# Mutations in a minibinder against ribonuclease VapC

The target was ribonuclease VapC from Microbacteriaceae.

Target sequence: MIVLDASVVIAHLASSDPHHERATAFFRARAADSFLMHSLTLTEVLVGPIRVGRGEAAAHTMTSLGIAEWAPPAQSAARLARIRVESGLKLPDCCVLDAALSTSAPLATLDVRLRHAAREAGVEVIDFG

Starting minibinder sequence: SIPEMVEAIVTSAASGDREEAARVARELMSFLRSQPYVPESGLQKVADALREIVNGPIENPDLAYINLHRLAAEALREGERRRRAAQ

Predicted complex (target, then binder):
């Protein structure tokens, strides 16, 4: 079980992304693993595709990648507020870190600030290479 | 191995060699069916993904590889879980 942020998924979806090849290689090498995304992180990934009428195709891609949704349990506002205060992360990235902390799962991200904050919080960060 | 069989299936199908893709697909299914406790539902999901790959156009070979490999791995994991539960 590995928690993903939007950066990894977006890099795989966009062939022009500078990290496209790294993200695709990650999903190929880890095809036997399970992935998890916070509900709001999934929302973030889906907004663009839905805006251009490709919402169903994007959802199919998420399923094919093996990504499941994580719905936060009760008391998420207080947890997110504490994460924001302690890490300085923007709220979308706080949601990612909340999912990793709540599930005790490692995190995969291309975002350097999120990677640093995750390590400071004791979350294992997956190496892409 | 499963990664090698999945790669061969997708690569052959993407290059238009449907006969080779179907041959390796039968090899993969034979292997999965030979494993104890692998559930029919898992076998069916792999078979459906194989039918789509072998018979249809492949728009994204990397995604086809990831999906097929994942479904095969999930079937084997469920088989192993059921095997342990039968002890």
């Amino acid at each position: 079980m590995i928690v993903l942020d939007a950066s990894v998924v977006i890099a795989h979806l966009a062939s022009s992304d500078p990290h496209h090849e790294r993200a695709t290689a990650f999903f190929r090498a880890r095809a036997a693993d399970s992935f998890l995304m916070h509900s709001l992180t999934l929302t973030e990934v889906l907004v663009g595709p839905i805006r251009v009428g490709r919402g169903e195709a994007a959802a199919h891609t998420m399923t094919s990648l093996g990504i499941a949704e994580w719905a936060p349990p009760a008391q998420s506002a207080a947890r997110l507020a504490r994460i924001r205060v302690e890490s300085g992360l923007k709220l979308p990235d706080c949601c990612v870190l909340d999912a990793a902390l709540s599930t005790s799962a490692p995190l995969a991200t291309l975002d350097v600030r999120l990677r640093h904050a995750a390590r400071e919080a004791g979350v294992e960060v997956i190496d892409f290479g | 191995s499963i990664p090698e069989m999945v790669e061969a299936i997708v690569t052959s199908a993407a290059s238009g060699d449907r006969e080779e893709a179907a041959r390796v697909a039968r090899e993969l299914m034979s292997f999965l069916r030979s494993q104890p406790y692998v559930p029919e539902s898992g076998l069916q999901k792999v078979a459906d993904a194989l039918r789509e790959i072998v018979n249809g156009p492949i728009e994204n070979p990397d995604l086809a590889y990831i999906n097929l490999h994942r479904l095969a791995a999930e079937a084997l994991r469920e088989g192993e879980r059921r095997r342990r539960a039968a002890q």

All structures were computed, and each outcome came from comparing predicted interfaces rather than from measurement.

## Trial 1: Asn67Glu

Asn67Glu, in binder helix 4, gave a much poorer predicted binder than the starting design. Asn67 had rested against target Ser64, and glutamate kept that contact while adding a hydrogen bond to the same serine. The contacts therefore did not explain the loss, and the starting sequence remained the working design.

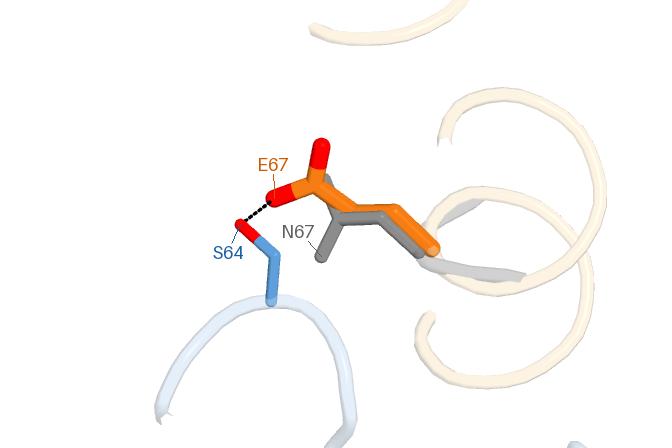
Asn67Glu beside target Ser64, with the old side chain in gray, the new one in orange and the target in blue. Each close-up shows one of several predicted models, with close polar atoms joined by dashes; the text goes by what most predictions agree on, which may be fewer bonds.

## Trial 2: Arg70Glu and Arg77Lys

The helix 4 mutations Arg70Glu and Arg77Lys were predicted to impair binding severely. Arg70 had hydrogen-bonded to the backbone of target Thr63 and Ser64 and touched Gly66, while Arg77 had bonded to the backbone of target Ala32. The variant could not be placed reliably. Glutamate cannot donate hydrogen bonds to backbone carbonyls, and lysine has less reach than arginine, so either mutation may have contributed.

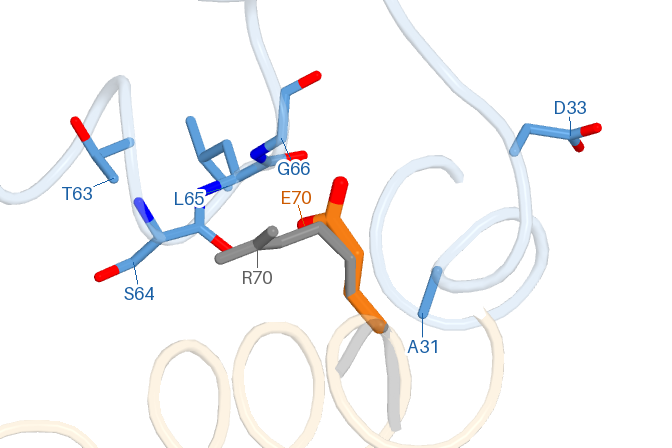
Arg70Glu overlaid on the earlier design's pose, with target Ala31, Asp33, Thr63, Ser64, Leu65 and Gly66.

## Trial 3: Ile66Trp

With Ile66Trp in helix 4, the design greatly underperformed in silico. Isoleucine had nestled against target Phe27, Arg28 and Leu65, a largely hydrophobic patch, whereas tryptophan left the binding orientation uncertain. The indole ring was probably too large for this space.

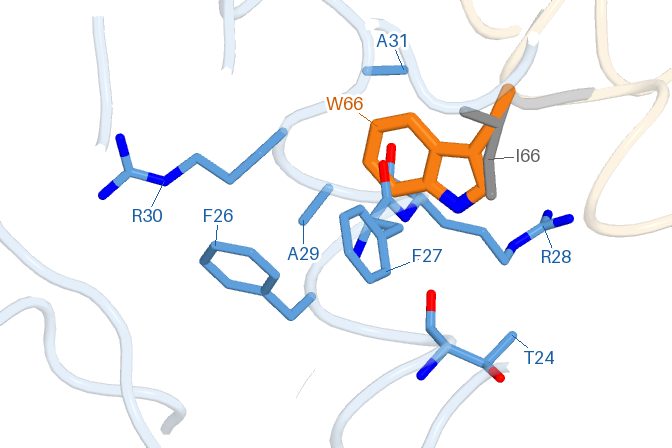
Ile66Trp superimposed on the earlier pose, with target Thr24, Phe26, Phe27, Arg28, Ala29, Arg30 and Ala31.

## Trial 4: Asp17Asn and Leu63Asn

Asp17Asn in a loop and Leu63Asn in helix 4 yielded a better predicted binder, which became the working design. Leu63 had lain against target Thr61, Ser64 and Leu65; the polar asparagine instead hydrogen-bonded to target His12. Binder residue 17 had no consistent target contact in either form. The new bond was thus the likelier source of the gain, although the trial did not separate the mutations.

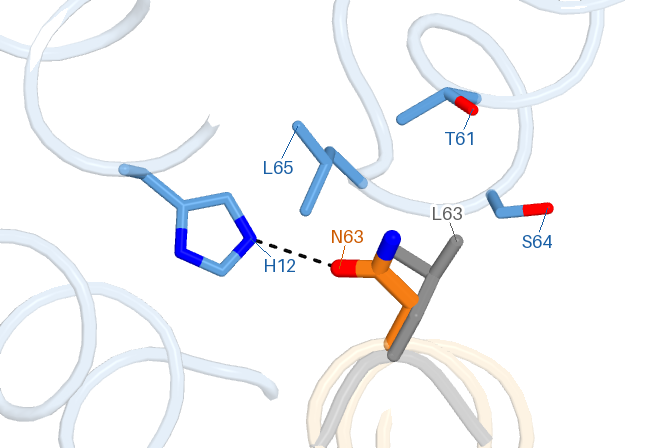
Leu63Asn with target His12, Thr61, Ser64 and Leu65.

## Trial 5: Arg77Tyr

The Arg77Tyr variant was expected to be a weaker binder than the working design and was set aside. Arginine's hydrogen bond to the backbone of target Ala32 disappeared, and tyrosine found no lasting contact. A long, flexible donor seemed better suited to reaching this target loop than a rigid ring.

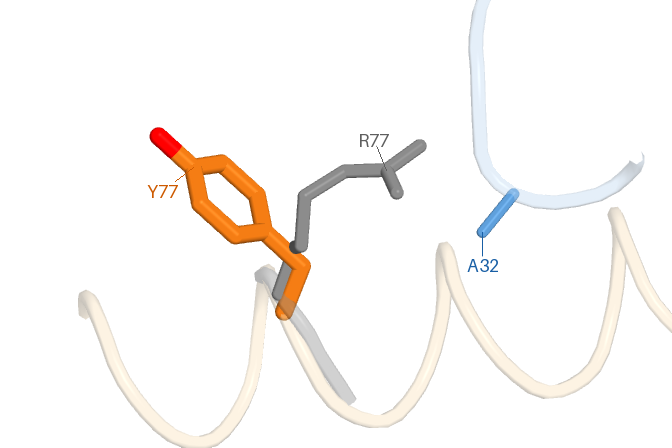
Arg77Tyr near target Ala32.

## Trial 6: Tyr65Trp

Tyr65Trp, in helix 4, was predicted to impair binding substantially. Both aromatic side chains leaned on target Arg28, so the contacts offered no clear reason. Keeping the same partner did not make the rings interchangeable.

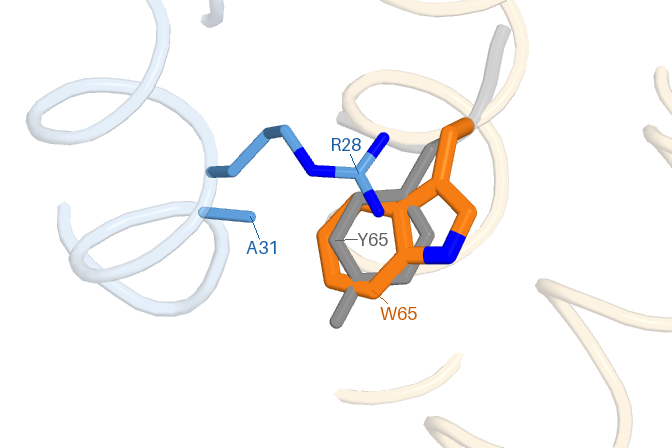
Tyr65Trp with target Arg28 and Ala31.

## Trial 7: His69Lys

His69Lys, also in helix 4, outperformed the working design in silico and was carried forward. Histidine had only packed against target Ala31. Lysine preserved that contact and added hydrogen bonds to the backbone of target Arg28 and Ala29. Its longer chain probably brought the charged amino group within reach of carbonyls near the end of that target helix.

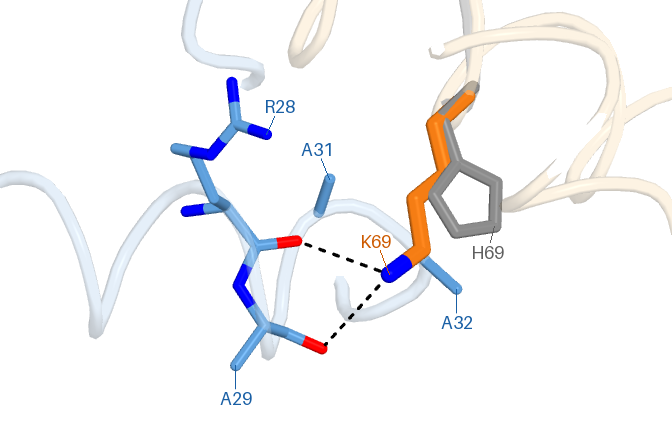
His69Lys with target Arg28, Ala29, Ala31 and Ala32.

## Trial 8: Tyr65Gln and Asn67Ser

Combining Tyr65Gln with Asn67Ser produced a far poorer predicted binder. Tyr65 had packed against target Arg28 and Asn67 against target Ser64, but the variant had no dependable placement. Both replacements were smaller and may have provided too little packing surface; their separate effects were unresolved.

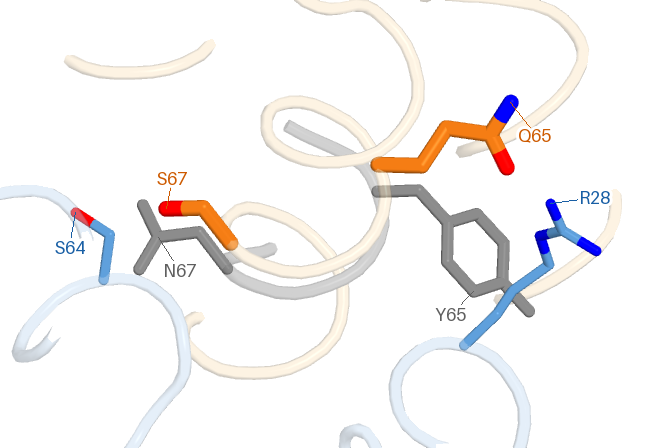
Asn67Ser and Tyr65Gln with target Arg28 and Ser64.

## Trial 9: Asn63Leu and Arg70Pro

Asn63Leu, which restored the original residue, together with Arg70Pro underperformed by a wide margin in silico. The mutations removed the side chains that had bonded to target His12 and the target Thr63 backbone, respectively, and no convincing complex emerged. Proline, which lacks a backbone amide hydrogen, may also have distorted binder helix 4.

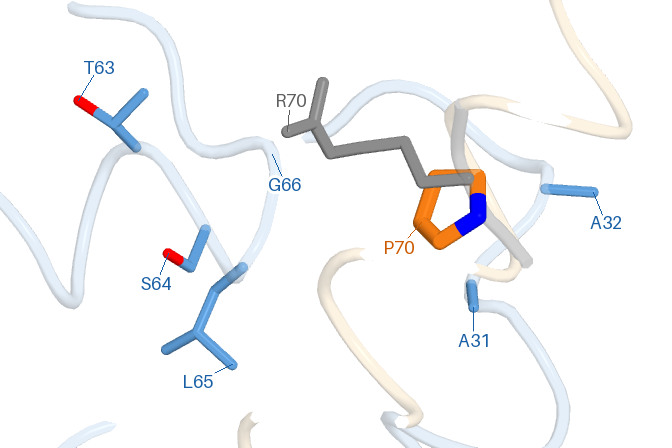
Arg70Pro laid over the earlier pose, with target Ala31, Ala32, Thr63, Ser64, Leu65 and Gly66.

## Trial 10: Arg26Glu and Ala73Phe

Arg26Glu in helix 2 and Ala73Phe in helix 4 were predicted to improve binding, and both entered the working design. Binder residue 26 made no persistent target contact before or after its charge reversal. Phenylalanine, like alanine, sat against target Ala32, and its larger nonpolar surface may have covered that loop residue more fully. Neither mutation was tested alone.

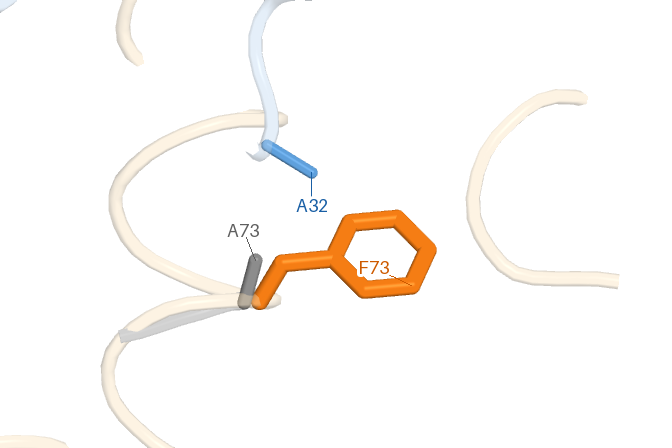
Ala73Phe beside target Ala32.

## Trial 11: Glu7Phe and Arg70Gly

A much weaker binder was expected from Glu7Phe, in helix 1, paired with Arg70Gly. Glu7 had formed a salt bridge with target Arg28, which phenylalanine cannot do, and glycine had no side chain to reach the backbone of target Thr63 and Ser64. The binder's position became uncertain, plausibly through either loss or both.

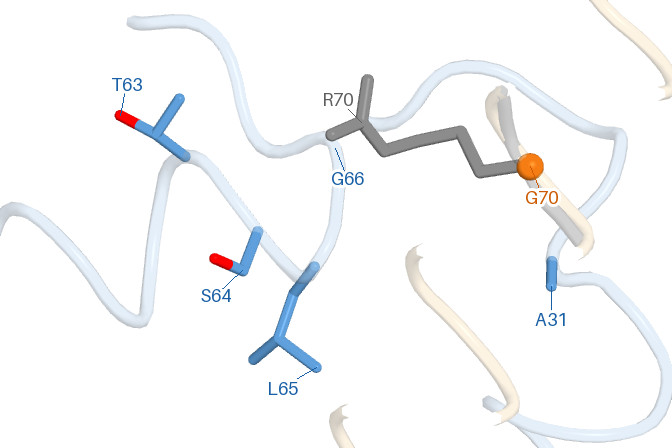
Arg70Gly mapped onto the earlier pose, with target Ala31, Thr63, Ser64, Leu65 and Gly66.

## Trial 12: Asn63Thr and Asn67Ser

Asn63Thr and Asn67Ser together were predicted to impair binding markedly. The asparagines had engaged target His12 and Ser64, respectively, but neither replacement held a steady contact, perhaps because both were shorter. Elsewhere, binder Ile66 lost its packing against target Ala31, and binder Lys69 its bond to the target Ala29 backbone, suggesting a wider shift in fit.

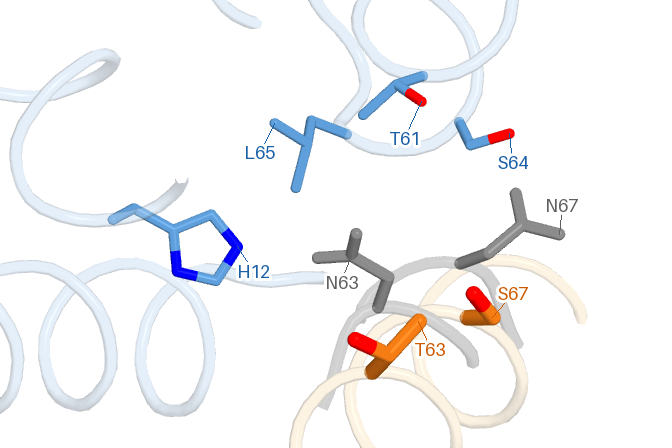
Asn63Thr and Asn67Ser with target His12, Thr61, Ser64 and Leu65.

## Trial 13: Glu7Gln and Lys69Phe

The variant carrying Glu7Gln and Lys69Phe was a far poorer predicted binder. Neutral glutamine could not retain the salt bridge to target Arg28, nor phenylalanine the hydrogen bonds to the backbone of target Arg28 and Ala29. These losses were a plausible cause, though the modelled complex was too uncertain to reveal new contacts.

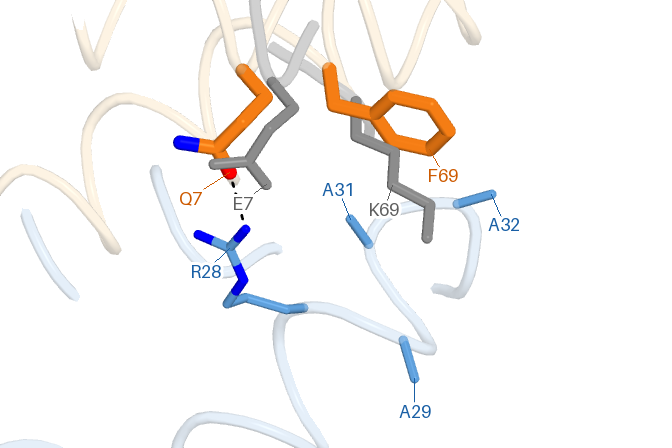
Lys69Phe and Glu7Gln with target Arg28, Ala29, Ala31 and Ala32.

## Trial 14: Asn67Gln and Arg77Leu

In silico, Asn67Gln with Arg77Leu greatly underperformed the working design. Glutamine still touched target Ser64, but leucine gave up the bond to the target Ala32 backbone. Target Ala31 gained contact with binder Arg70 while losing it with binder Ile66, and binder Lys69 no longer bonded to target Ala29. This rearrangement could not be assigned to either mutation alone.

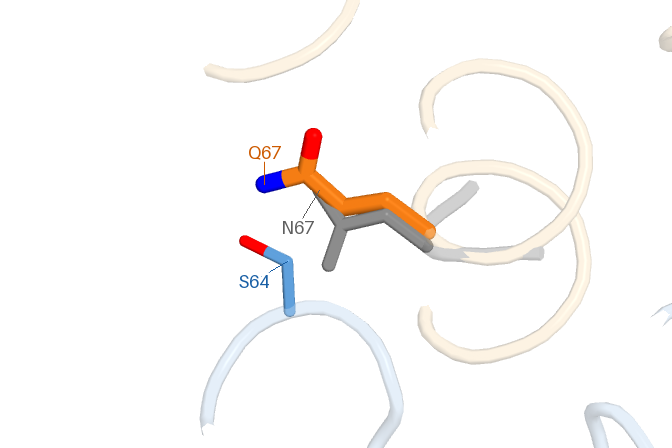
Asn67Gln next to target Ser64.

## Trial 15: Asp62Asn and Lys69Ile

Asp62Asn and Lys69Ile, both in helix 4, were expected to make a much weaker binder. Asp62 had touched target Thr24 and formed a salt bridge with target Arg28. Asparagine removed that charge, while isoleucine removed the amino group through which Lys69 had bonded to the target backbone. Either could help explain why no reliable binding arrangement was found.

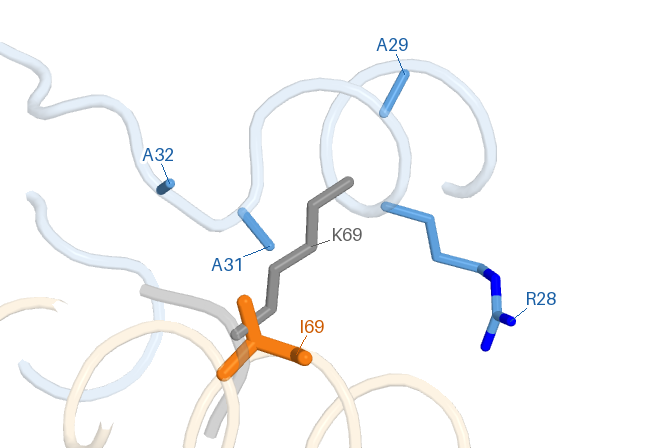
Lys69Ile with target Arg28, Ala29, Ala31 and Ala32.

## Trial 16: Asn63Leu and Lys69Arg

Pairing Asn63Leu with Lys69Arg was predicted to impair binding sharply. Leucine regained its contacts with target Thr61, Ser64 and Leu65 at the cost of the His12 bond. Arginine kept the contact with target Ala31 and the backbone bond to target Arg28, but not the one to Ala29; binder Ile66 also lost touch with target Ala31. Restored packing and a conserved positive charge apparently did not compensate.

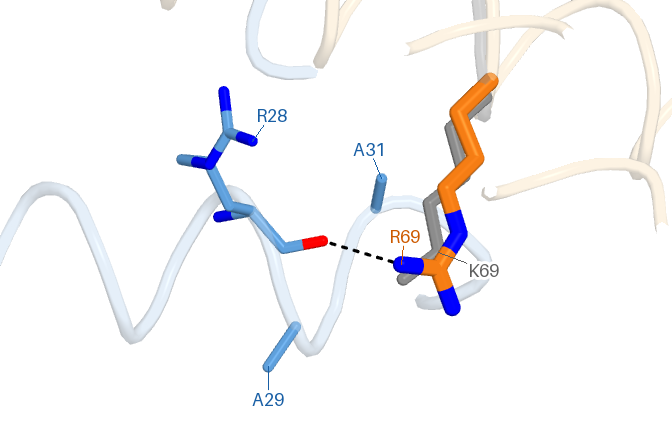
Lys69Arg with target Arg28, Ala29 and Ala31.

## Trial 17: Asn67Thr and Lys69Glu

A considerably poorer predicted binder resulted from Asn67Thr and Lys69Glu. Its placement was too doubtful to assign contacts. Glutamate presumably suited the backbone carbonyls of target Arg28 and Ala29 poorly, since it could not donate lysine's hydrogen bonds, and threonine may also have disturbed packing at target Ser64.

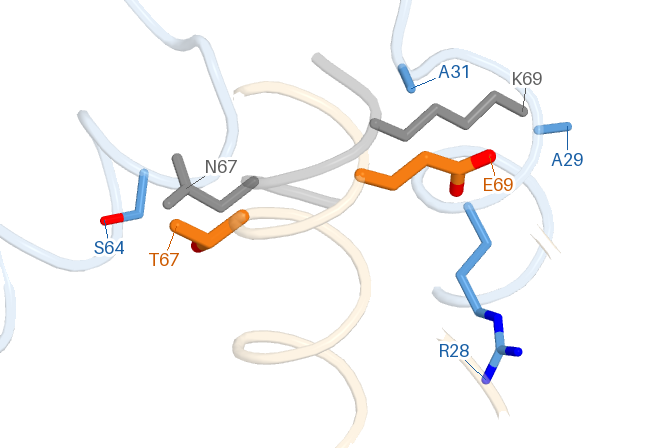
Lys69Glu and Asn67Thr with target Arg28, Ala29, Ala31 and Ser64.

## Trial 18: Ile66Trp and Lys69His

Ile66Trp with Lys69His underperformed heavily in silico. Ile66 had fitted among target Phe27, Arg28, Ala31 and Leu65, with Lys69 bonding to the nearby target backbone, but the variant had no well-defined docking position. The result agreed with the single mutations, in which isoleucine had been preferred to tryptophan and lysine to histidine.

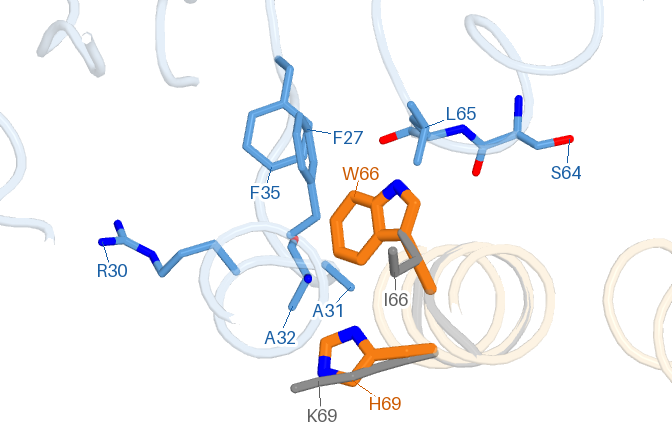
Ile66Trp and Lys69His overlaid on the earlier pose, with target Phe27, Arg30, Ala31, Ala32, Phe35, Ser64 and Leu65.

## Combined design: Asp17Asn, Arg26Glu, Leu63Asn, His69Lys and Ala73Phe

The working design from trial 10 was the best overall. It was a far better predicted binder than the starting design, and its interface was modelled with confidence.

Final sequence: SIPEMVEAIVTSAASGNREEAARVAEELMSFLRSQPYVPESGLQKVADALREIVNGPIENPDNAYINLKRLAFEALREGERRRRAAQ

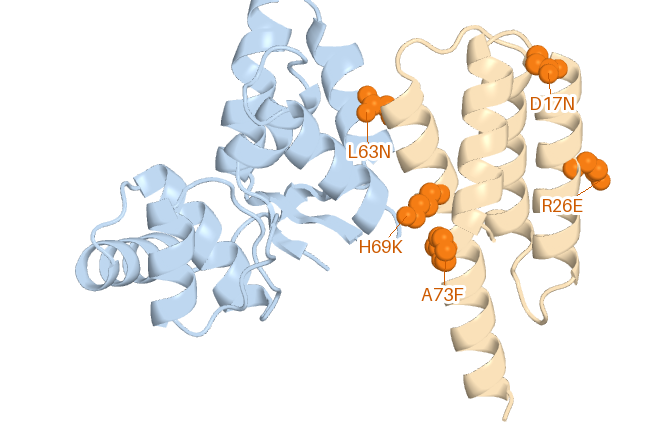
The whole final complex, with the target in pale blue, the binder in pale orange and side chains that differ from the start as orange spheres.

## What the predictions favored

The predictions favored an interface carried by binder helix 4, with compact, hydrophobic Ile66 against target Phe27, Arg28, Ala31 and Leu65. Target Arg28 was also met by the binder's acidic Asp62, its aromatic Tyr65 and, from helix 1, acidic Glu7.

Around this center, they favored long, positively charged donors that reached the target backbone: Lys69 for target Arg28 and Ala29, Arg70 for target Thr63 and Ser64, and Arg77 for target Ala32. Asparagines at binder positions 63 and 67 suited target His12 and Ser64, and binder Phe73 offered a nonpolar surface to target Ala32. The preferences at binder positions 7, 62, 63, 70 and 73 rested only on paired mutations and were less certain.

The predictions disfavored tryptophan at binder positions 65 and 66, as well as every variant that replaced Asn67, neutralized an acidic partner of target Arg28, or exchanged Lys69, Arg70 or Arg77, even for a residue of the same charge.